# Substitutions in a helical minibinder against an archaeal DUF433 protein

The target, a DUF433 domain-containing protein from Archaea: MSQVTRRIVRELHDEPHLEGRRITVQFIKEQVEERGLDPRTVADRHDLDVADVYRALTYYHDHPEEMRTIERQQQSAIEKHDHLTTDPDDVRD

The starting binder, 65 residues long: QMSVRLMYLLVMRDAKKNPKLKGMGEKILDLIDEYYVVQNAGKDPSPIYQKLEALTDEFLKAAKQ

Predicted starting complex, target first:
């Protein structure tokens, strides 16, 4: 019988995150897979069990449509920021 | 006021595009890690946020070149 100590939830914000932490699935995935940090380093740095890191990674790859939607929302936030910092003659939406 | 999550996303994007900014980007990403560690510990991360805001602003200005 598995007693899951941390689940992936959407309690503190809209983005999936570890239960009881603000750290998101996307953030953990990027630390390991984009920055190339060892999962144990990520766990130690953020006071997590390494199982929590692997659980987040598993969730990311197990939910590709949800993760793509989140990535599009992040890209929209980036583009909104870029628009606000362009020529003052531009009109914001 | 820019969120730390948006700072993270912009730095990750622009460090990939501009290898000369990689070192500055890594410093910001490490400071973002510290911000979250402090926040998760229930402590006030505001001093770290102020450093982040200044460094990220410099980074983004350099990235627009």
């Amino acid at each position: 019988m598995s007693q899951v100590t941390r689940r992936i939830v959407r309690e503190l914000h809209d983005e999936p995150h570890l239960e009881g932490r603000r750290i998101t699935v996307q953030f953990i995935k990027e630390q390991v897979e984009e920055r190339g940090l060892d999962p144990r380093t990520v766990a130690d740095r953020h006071d997590l069990d390494v199982a929590d890191v692997y659980r987040a990674l598993t969730y990311y790859h197990d939910h590709p449509e949800e993760m793509r939607t989140i990535e599009r929302q992040q890209q929209s936030a980036i583009e909104k920021h870029d628009h606000l910092t362009t020529d003052p003659d531009d009109v914001r939406d | 006021q820019m969120s730390v999550r948006l700072m993270y996303l912009l730095v990750m994007r622009d460090a990939k595009k501009n290898p000369k900014l990689k070192g500055m980007g890594e410093k910001i990403l490490d400071l973002i890690d510290e911000y979250y560690v402090v926040q998760n510990a229930g402590k006030d991360p505001s001093p770290i946020y102020q450093k982040l805001e200044a460094l990220t602003d410099e980074f983004l200005k350099a990235a627009k070149q």

The binder's first helix lay across the target's Phe27, Glu30 and Glu34 and along a helical stretch bearing Gln74, Ile78, His81 and Asp82. Its second helix faced the target's Phe27, Arg35, Arg45 and His46, ending near a loop containing Arg21 and Arg22. All structures and binding changes described here were computed, not measured.

## Arg13→Leu/Asp33→Leu

Binder Arg13 packed on target Ile78 and paired with Asp82, while Asp33 bridged target Arg35 and Arg45 and rested on His46. The predicted outcome of replacing both with leucine was a loss of affinity. No reliable pose emerged, plausibly because leucine cannot complement the charges at either site.

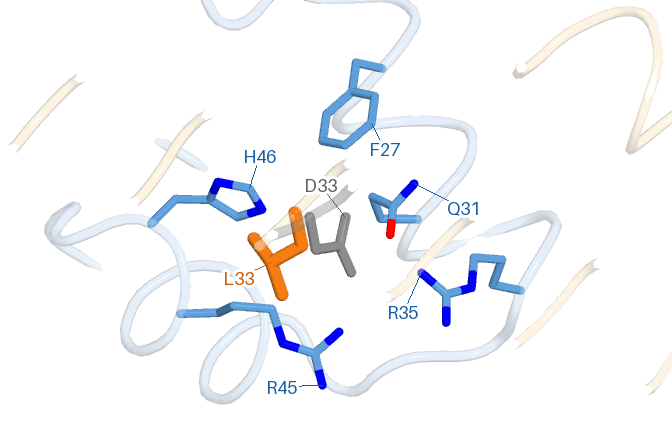
Asp33→Leu overlaid on the earlier pose, with the old side chain gray, the new one orange and target residues, including Arg35, Arg45 and His46, blue. Only one of the repeated predictions is pictured each time, with dashes for its possible hydrogen bonds; the text goes by what most predictions agree on, which may be fewer bonds.

## Leu10→Ile/Val37→Thr

Leu10 sat against target Ile78 and His81, and Val37 grazed Arg45 and His46. This mutant came out at about parity in predicted affinity and was not kept. Ile10 held only His81 and Thr37 made no lasting contact, so these modest packing losses seemed tolerable.

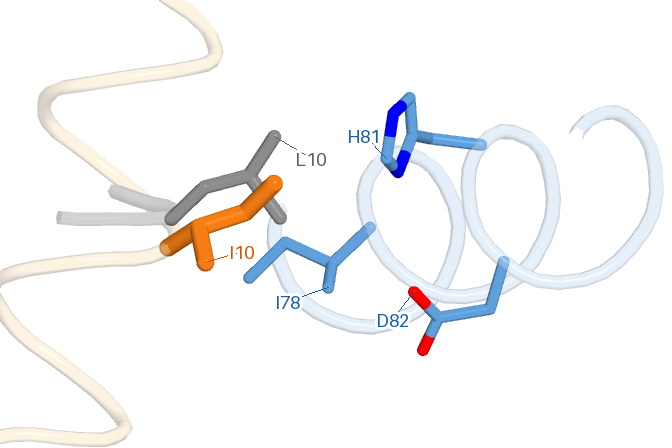
Leu10→Ile beside target Ile78, His81 and Asp82.

## Arg13→Leu/Lys16→Arg

Arg13 and Lys16 formed salt bridges to target Asp82 and Glu34, respectively. With both substituted, the binder was predicted to underperform the starting design, and its placement was uncertain. Since position 16 stayed positive, the lost charge at 13 was the likelier cause.

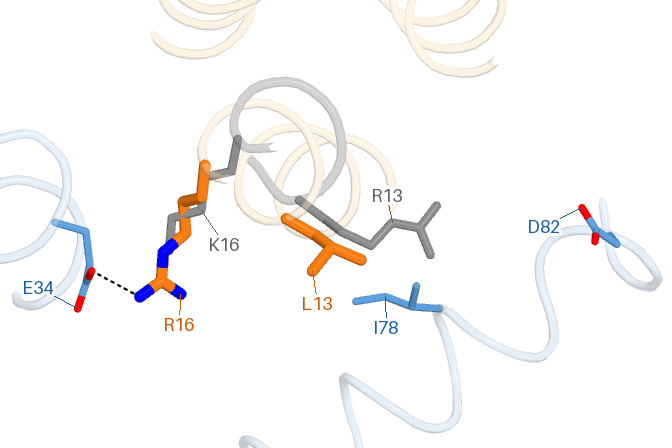
Arg13→Leu/Lys16→Arg with target Glu34, Ile78 and Asp82.

## Ile32→Val/Tyr36→Leu

Ile32 had no stable target contact, and Tyr36 leaned on target Phe27. Of the starting design and this mutant, the mutant was by far the better predicted binder, and it became the best design so far. Leu36 reached both Phe27 and His46, Val32 stayed clear, and binder Asp33 gained hydrogen bonds to target Gln31 and His46. Smaller side chains may have let the second helix settle closer, though neither substitution was tested alone.

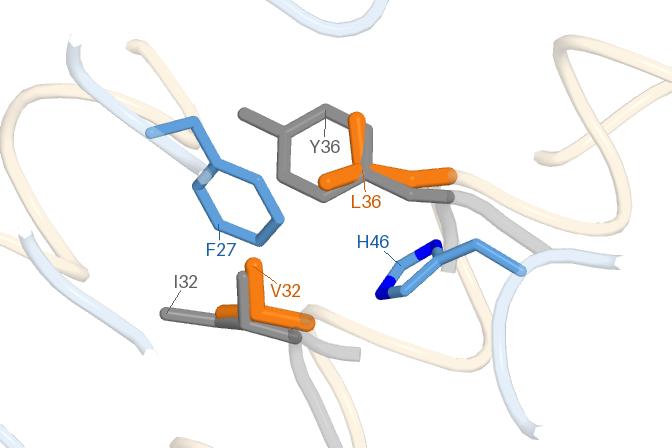
Ile32→Val/Tyr36→Leu near target Phe27 and His46.

## Leu9→Met/Arg13→Met/Leu36→Ile

Leu9 packed on target Gln74 and Ile78, Arg13 paired with Asp82, and Leu36 covered Phe27 and His46. The mutant was predicted to engage the target far worse than the best design so far. It had no dependable pose. Removing the charge at 13 was again suspect, but either hydrophobic swap could have contributed.

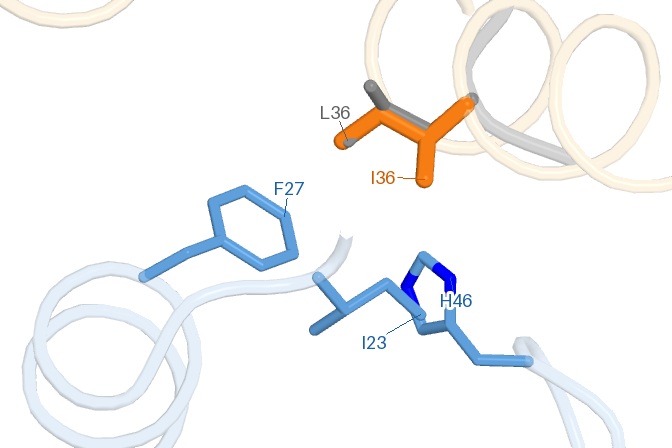
Leu36→Ile overlaid on the earlier pose, with target Ile23, Phe27 and His46.

## Leu10→Gln/Asn40→Tyr

Leu10 lay on target Ile78 and His81, while Asn40 brushed Arg21, Arg22 and Ile23. Much weaker binding was expected of this mutant. Tyr40 packed on Arg22 and Ile23, but Gln10 only skimmed Ile78 and Asp82. Binder Leu6 lost target His81, and Asp33 and Leu36 lost interactions with His46. Polar glutamine probably covered the Ile78 patch poorly, and the tyrosine may have displaced the second helix.

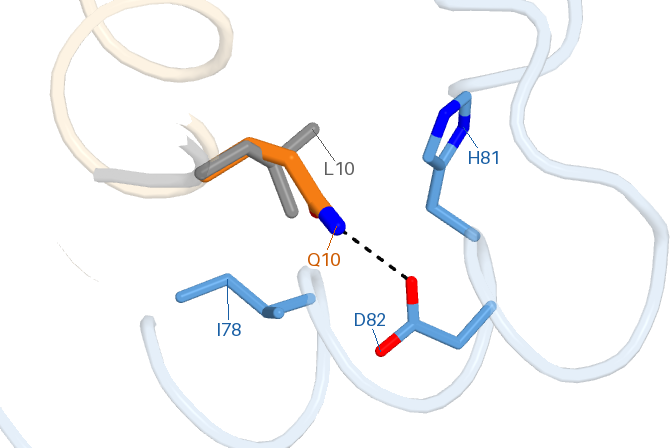
Leu10→Gln beside target Ile78, His81 and Asp82.

## Leu9→Met/Leu29→Glu/Asn40→Asp/Lys64→Thr

Leu9 touched target Gln74 and Ile78, Leu29 rested on Arg35, Asn40 bordered the Arg22 loop, and Lys64 hydrogen-bonded to the Thr85 backbone. The prediction was lower affinity. Met9 kept its partners, Glu29 added a salt bridge to Arg35, and Asp40 engaged Arg21 and the Arg22 backbone. However, Thr64 lost contact, binder Tyr8 stopped packing on target Glu30, and Met12 left Glu34 and Arg35. Those losses may have outweighed the new polar contacts.

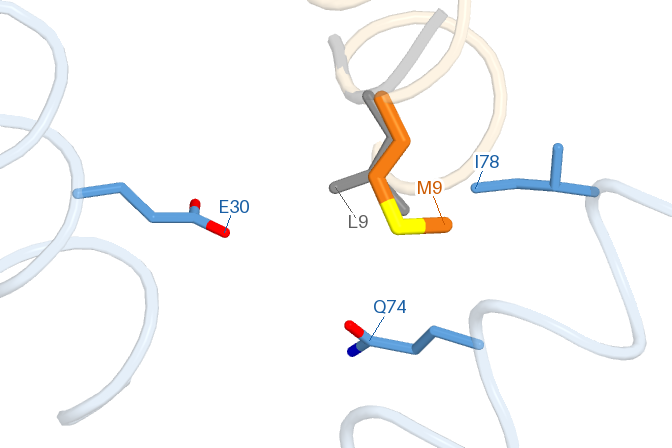
Leu9→Met among target Glu30, Gln74 and Ile78.

## Leu10→Ile/Glu26→Thr/Asp30→Glu/Leu60→Glu

Binder Glu26 and Asp30 both paired with target Arg35, with Asp30 also reaching Arg45. Leu10 packed on Ile78 and His81, and Leu60 just met His81. Predicted affinity fell sharply. Neither Thr26 nor the binder's new Glu30 held the target, and Ile10 kept only His81. Glu60 hydrogen-bonded to His81 but brought its charge close to Asp82. As Leu10→Ile had been tolerated earlier, lost salt bridges and repulsion were the likelier explanations.

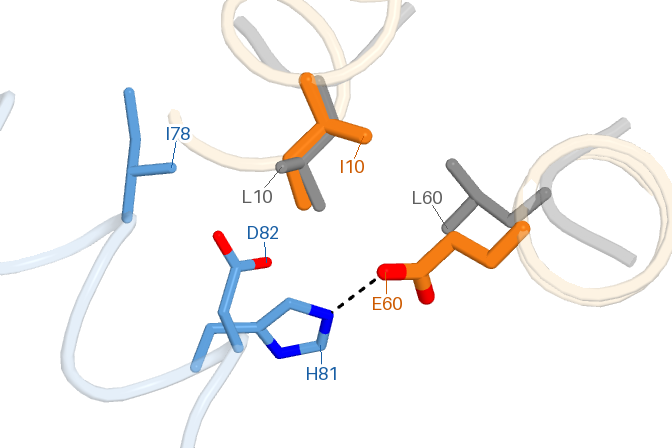
Leu10→Ile/Leu60→Glu with target Ile78, His81 and Asp82.

## Met2→Ala/Leu6→Tyr/Leu36→Arg/Val37→Ile

Met2 touched target His81, Leu6 packed on Ile78 and His81, Leu36 on Phe27 and His46, and Val37 lay at the edge of Arg45 and His46. In the model, this mutant fell far short of the best design so far. The pose shifted: Tyr6 kept its partners, Ala2 and Ile37 had none, and Arg36 moved to target Val91. Binder Arg5 and Leu9 both lost target Gln74. A long, charged side chain probably suited the Phe27 surface poorly.

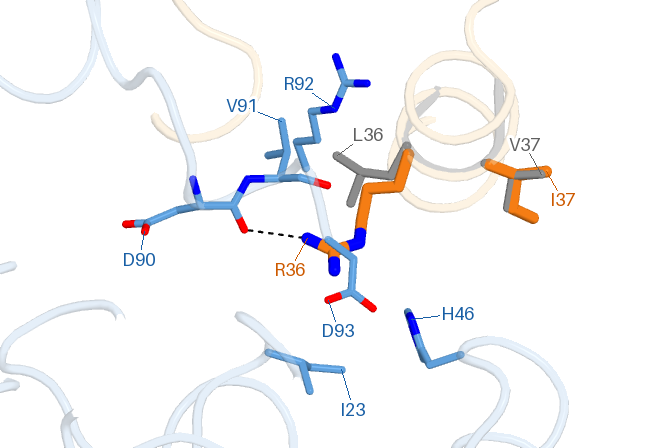
Leu36→Arg/Val37→Ile, with the old binder overlaid on the new pose near target Ile23, His46 and Asp90 to Asp93.

## Tyr8→Lys/Leu10→Ile/Arg13→Lys

Tyr8 packed on target Phe27 and Glu30 and hydrogen-bonded to Gln31. Leu10 met Ile78 and His81, and Arg13 paired with Asp82. Compared with this mutant, the best design so far was much the stronger predicted binder. The mutant could not be placed with confidence. Losing the ring at 8 was a plausible cause, and lysine at 13 may not have reproduced arginine's geometry.

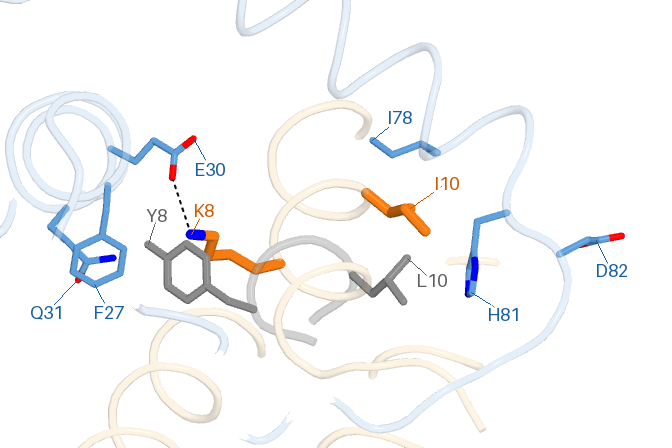
Tyr8→Lys/Leu10→Ile with target Phe27, Glu30, Gln31, Ile78 and His81.

## Tyr8→Ala/Leu10→Met/Met12→Leu

Tyr8 contacted target Phe27, Glu30 and Gln31, Leu10 spanned Ile78 and His81, and Met12 lay on Glu34 and Arg35. Modelled engagement of the target was far poorer. Ala8 made no stable contact, Met10 kept only Ile78, and Leu12 only Arg35. Binder Arg5 also lost its bonds to target Glu30 and Gln74. Some packing appeared elsewhere, apparently too little to replace the ring and its neighbours.

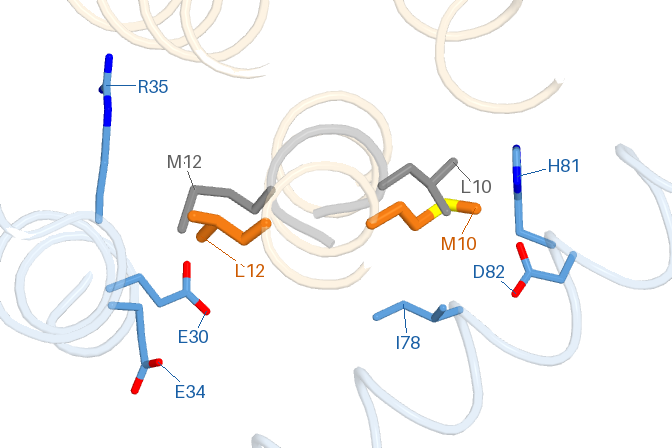
Leu10→Met/Met12→Leu with target Glu34, Arg35, Ile78 and His81.

## Leu6→Phe/Tyr8→Asn/Asp30→Gln

Leu6 packed on target Ile78 and His81, Tyr8 on Phe27 and Glu30, and binder Asp30 bridged Arg35 and Arg45. This mutant was expected to bind much more weakly, and no trustworthy pose was found. Added bulk at 6, the missing ring at 8 and the neutralized charge at 30 could each have contributed.

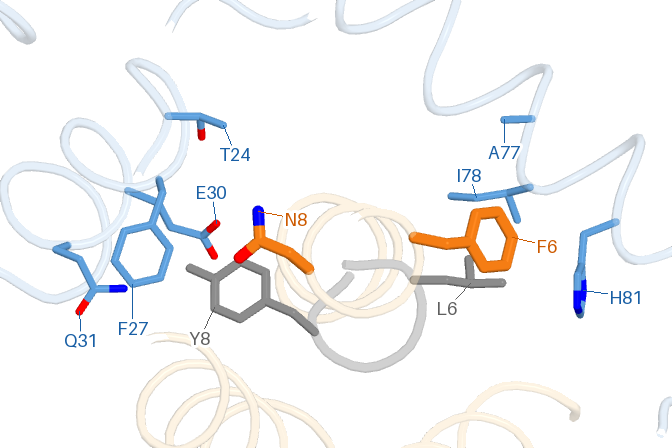
Leu6→Phe/Tyr8→Asn with target Phe27, Glu30, Gln31, Ile78 and His81.

## Tyr8→Phe/Asp33→Ser/Val38→Ala/Lys64→Arg

Tyr8 and Asp33 both hydrogen-bonded to target Gln31, and Asp33 also engaged Arg35, Arg45 and His46. Val38 had no target partner, and Lys64 bound the Thr85 backbone. The predicted outcome was a gain in affinity, and all four substitutions were carried forward.

Phe8 retained the packing on Phe27 and Glu30, and Ser33 kept only a hydrogen bond to His46. Ala38 remained free, and Arg64 just grazed Thr85. Meanwhile, binder Val32 and Val37 gained packing on target Phe27 and His46, respectively, and Arg5 bonded to Gln26. The hydroxyl at 8 and the charge at 33 thus looked dispensable, perhaps offset by a closer fit.

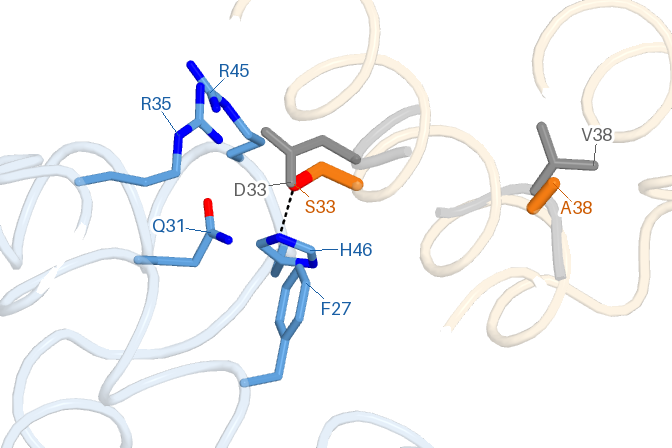
Asp33→Ser/Val38→Ala near target Phe27, Gln31, Arg35, Arg45 and His46.

## Lys17→Arg/Gln39→Glu/Gln50→Lys

Of these binder residues, only Gln39 touched the target, packing on Arg22. Predicted affinity dropped relative to the best design so far. None of the new side chains held the target, so Glu39 had lost Arg22, but the contacts explained little beyond that.

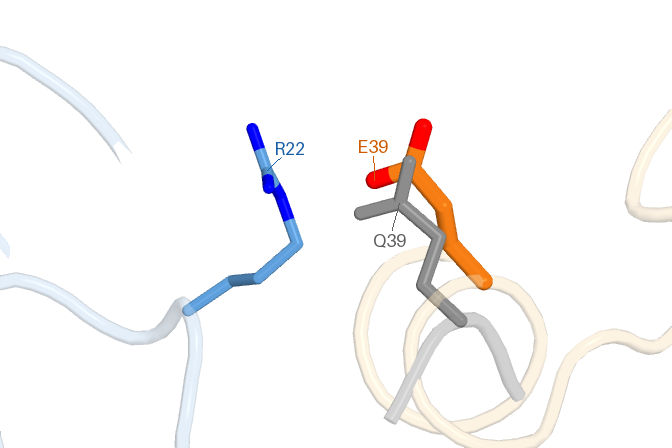
Gln39→Glu near target Arg22.

## Met24→Gln/Leu29→Met/Gln39→Glu

Met24 had no target partner, Leu29 rested on target Arg35, and Gln39 on Arg22. This mutant was predicted to outbind the best design so far, and replaced it. Here Glu39 both packed on Arg22 and formed a salt bridge with it, while Met29 kept Arg35 and Gln24 stayed free. Binder Phe8 gained target Arg35, Met12 exchanged Arg35 for Glu30, and Met2 left His81. The new bridge may have helped, but the previous mutant suggested that it depended on the accompanying substitutions.

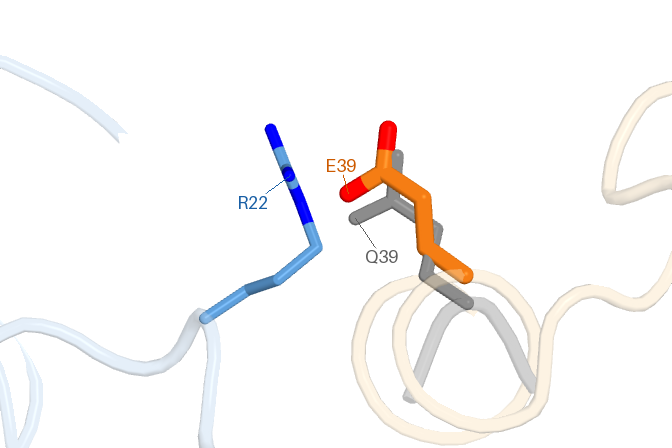
Gln39→Glu beside target Arg22.

## Glu26→Tyr/Ser33→Asp/Leu36→Ile

Binder Glu26 held target Arg35 through a salt bridge and a backbone hydrogen bond, Ser33 bonded to His46, and Leu36 packed on Phe27. Between this mutant and the best design so far, the prediction favored the latter. Tyr26 merely packed on Arg35, and binder Phe8 traded Arg35 for Gln31. Asp33 engaged target Phe27, Gln31, Arg45 and His46, and Ile36 touched Ile23, Phe27 and His46. These additions apparently did not compensate for the loosened hold on Arg35.

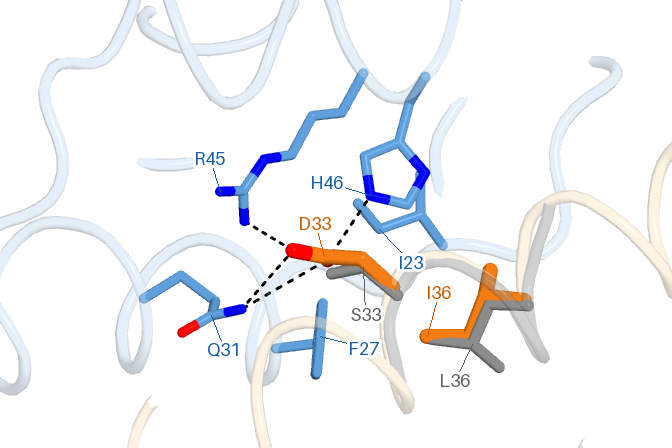
Ser33→Asp/Leu36→Ile with target Ile23, Phe27, Gln31, Arg45 and His46.

## The final design

The best design overall combined Ile32→Val/Tyr36→Leu, Tyr8→Phe/Asp33→Ser/Val38→Ala/Lys64→Arg and Met24→Gln/Leu29→Met/Gln39→Glu. It had a confidently modelled interface and far better predicted binding than the start.

Its sequence: QMSVRLMFLLVMRDAKKNPKLKGQGEKIMDLVSEYLVAENAGKDPSPIYQKLEALTDEFLKAARQ

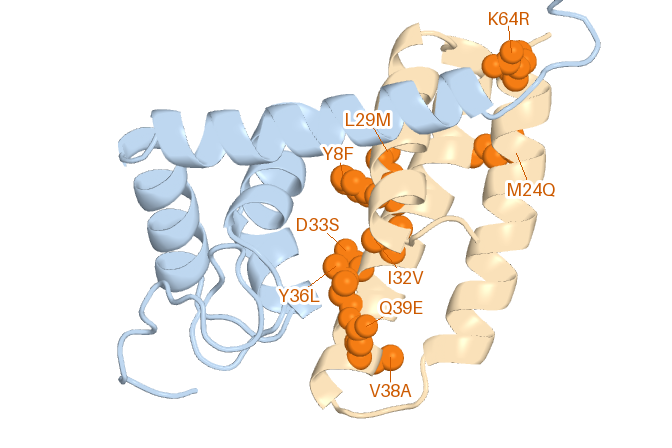
The final complex, with the target pale blue, the binder pale orange and side chains that differ from the start as orange spheres.

## What this target wants from a binder

On the binder's first helix, the predictions favored leucines at 6, 9 and 10 against target Ile78 and its neighbours, an aromatic ring at 8 over Phe27, and methionine at 12 against Glu30 and Glu34. Arg5, Arg13 and Lys16 complemented target Glu30, Asp82 and Glu34, respectively.

On the second helix, they favored binder Glu26 and Asp30 facing the target's Arg35 and Arg45 patch, with Met29 packed on Arg35. Compact Val32, Ser33, Leu36 and Val37 suited target Phe27 and His46. Glu39 could pair with target Arg22 in the right context, with Asn40 holding the same loop.

The predictions disfavored mutants that replaced Arg13, removed the ring at 8, altered the acids at 26 or 30, put glutamine at 10 or arginine at 36, or brought an acid near target Asp82. Because substitutions always came in groups, each of these preferences remains an inference.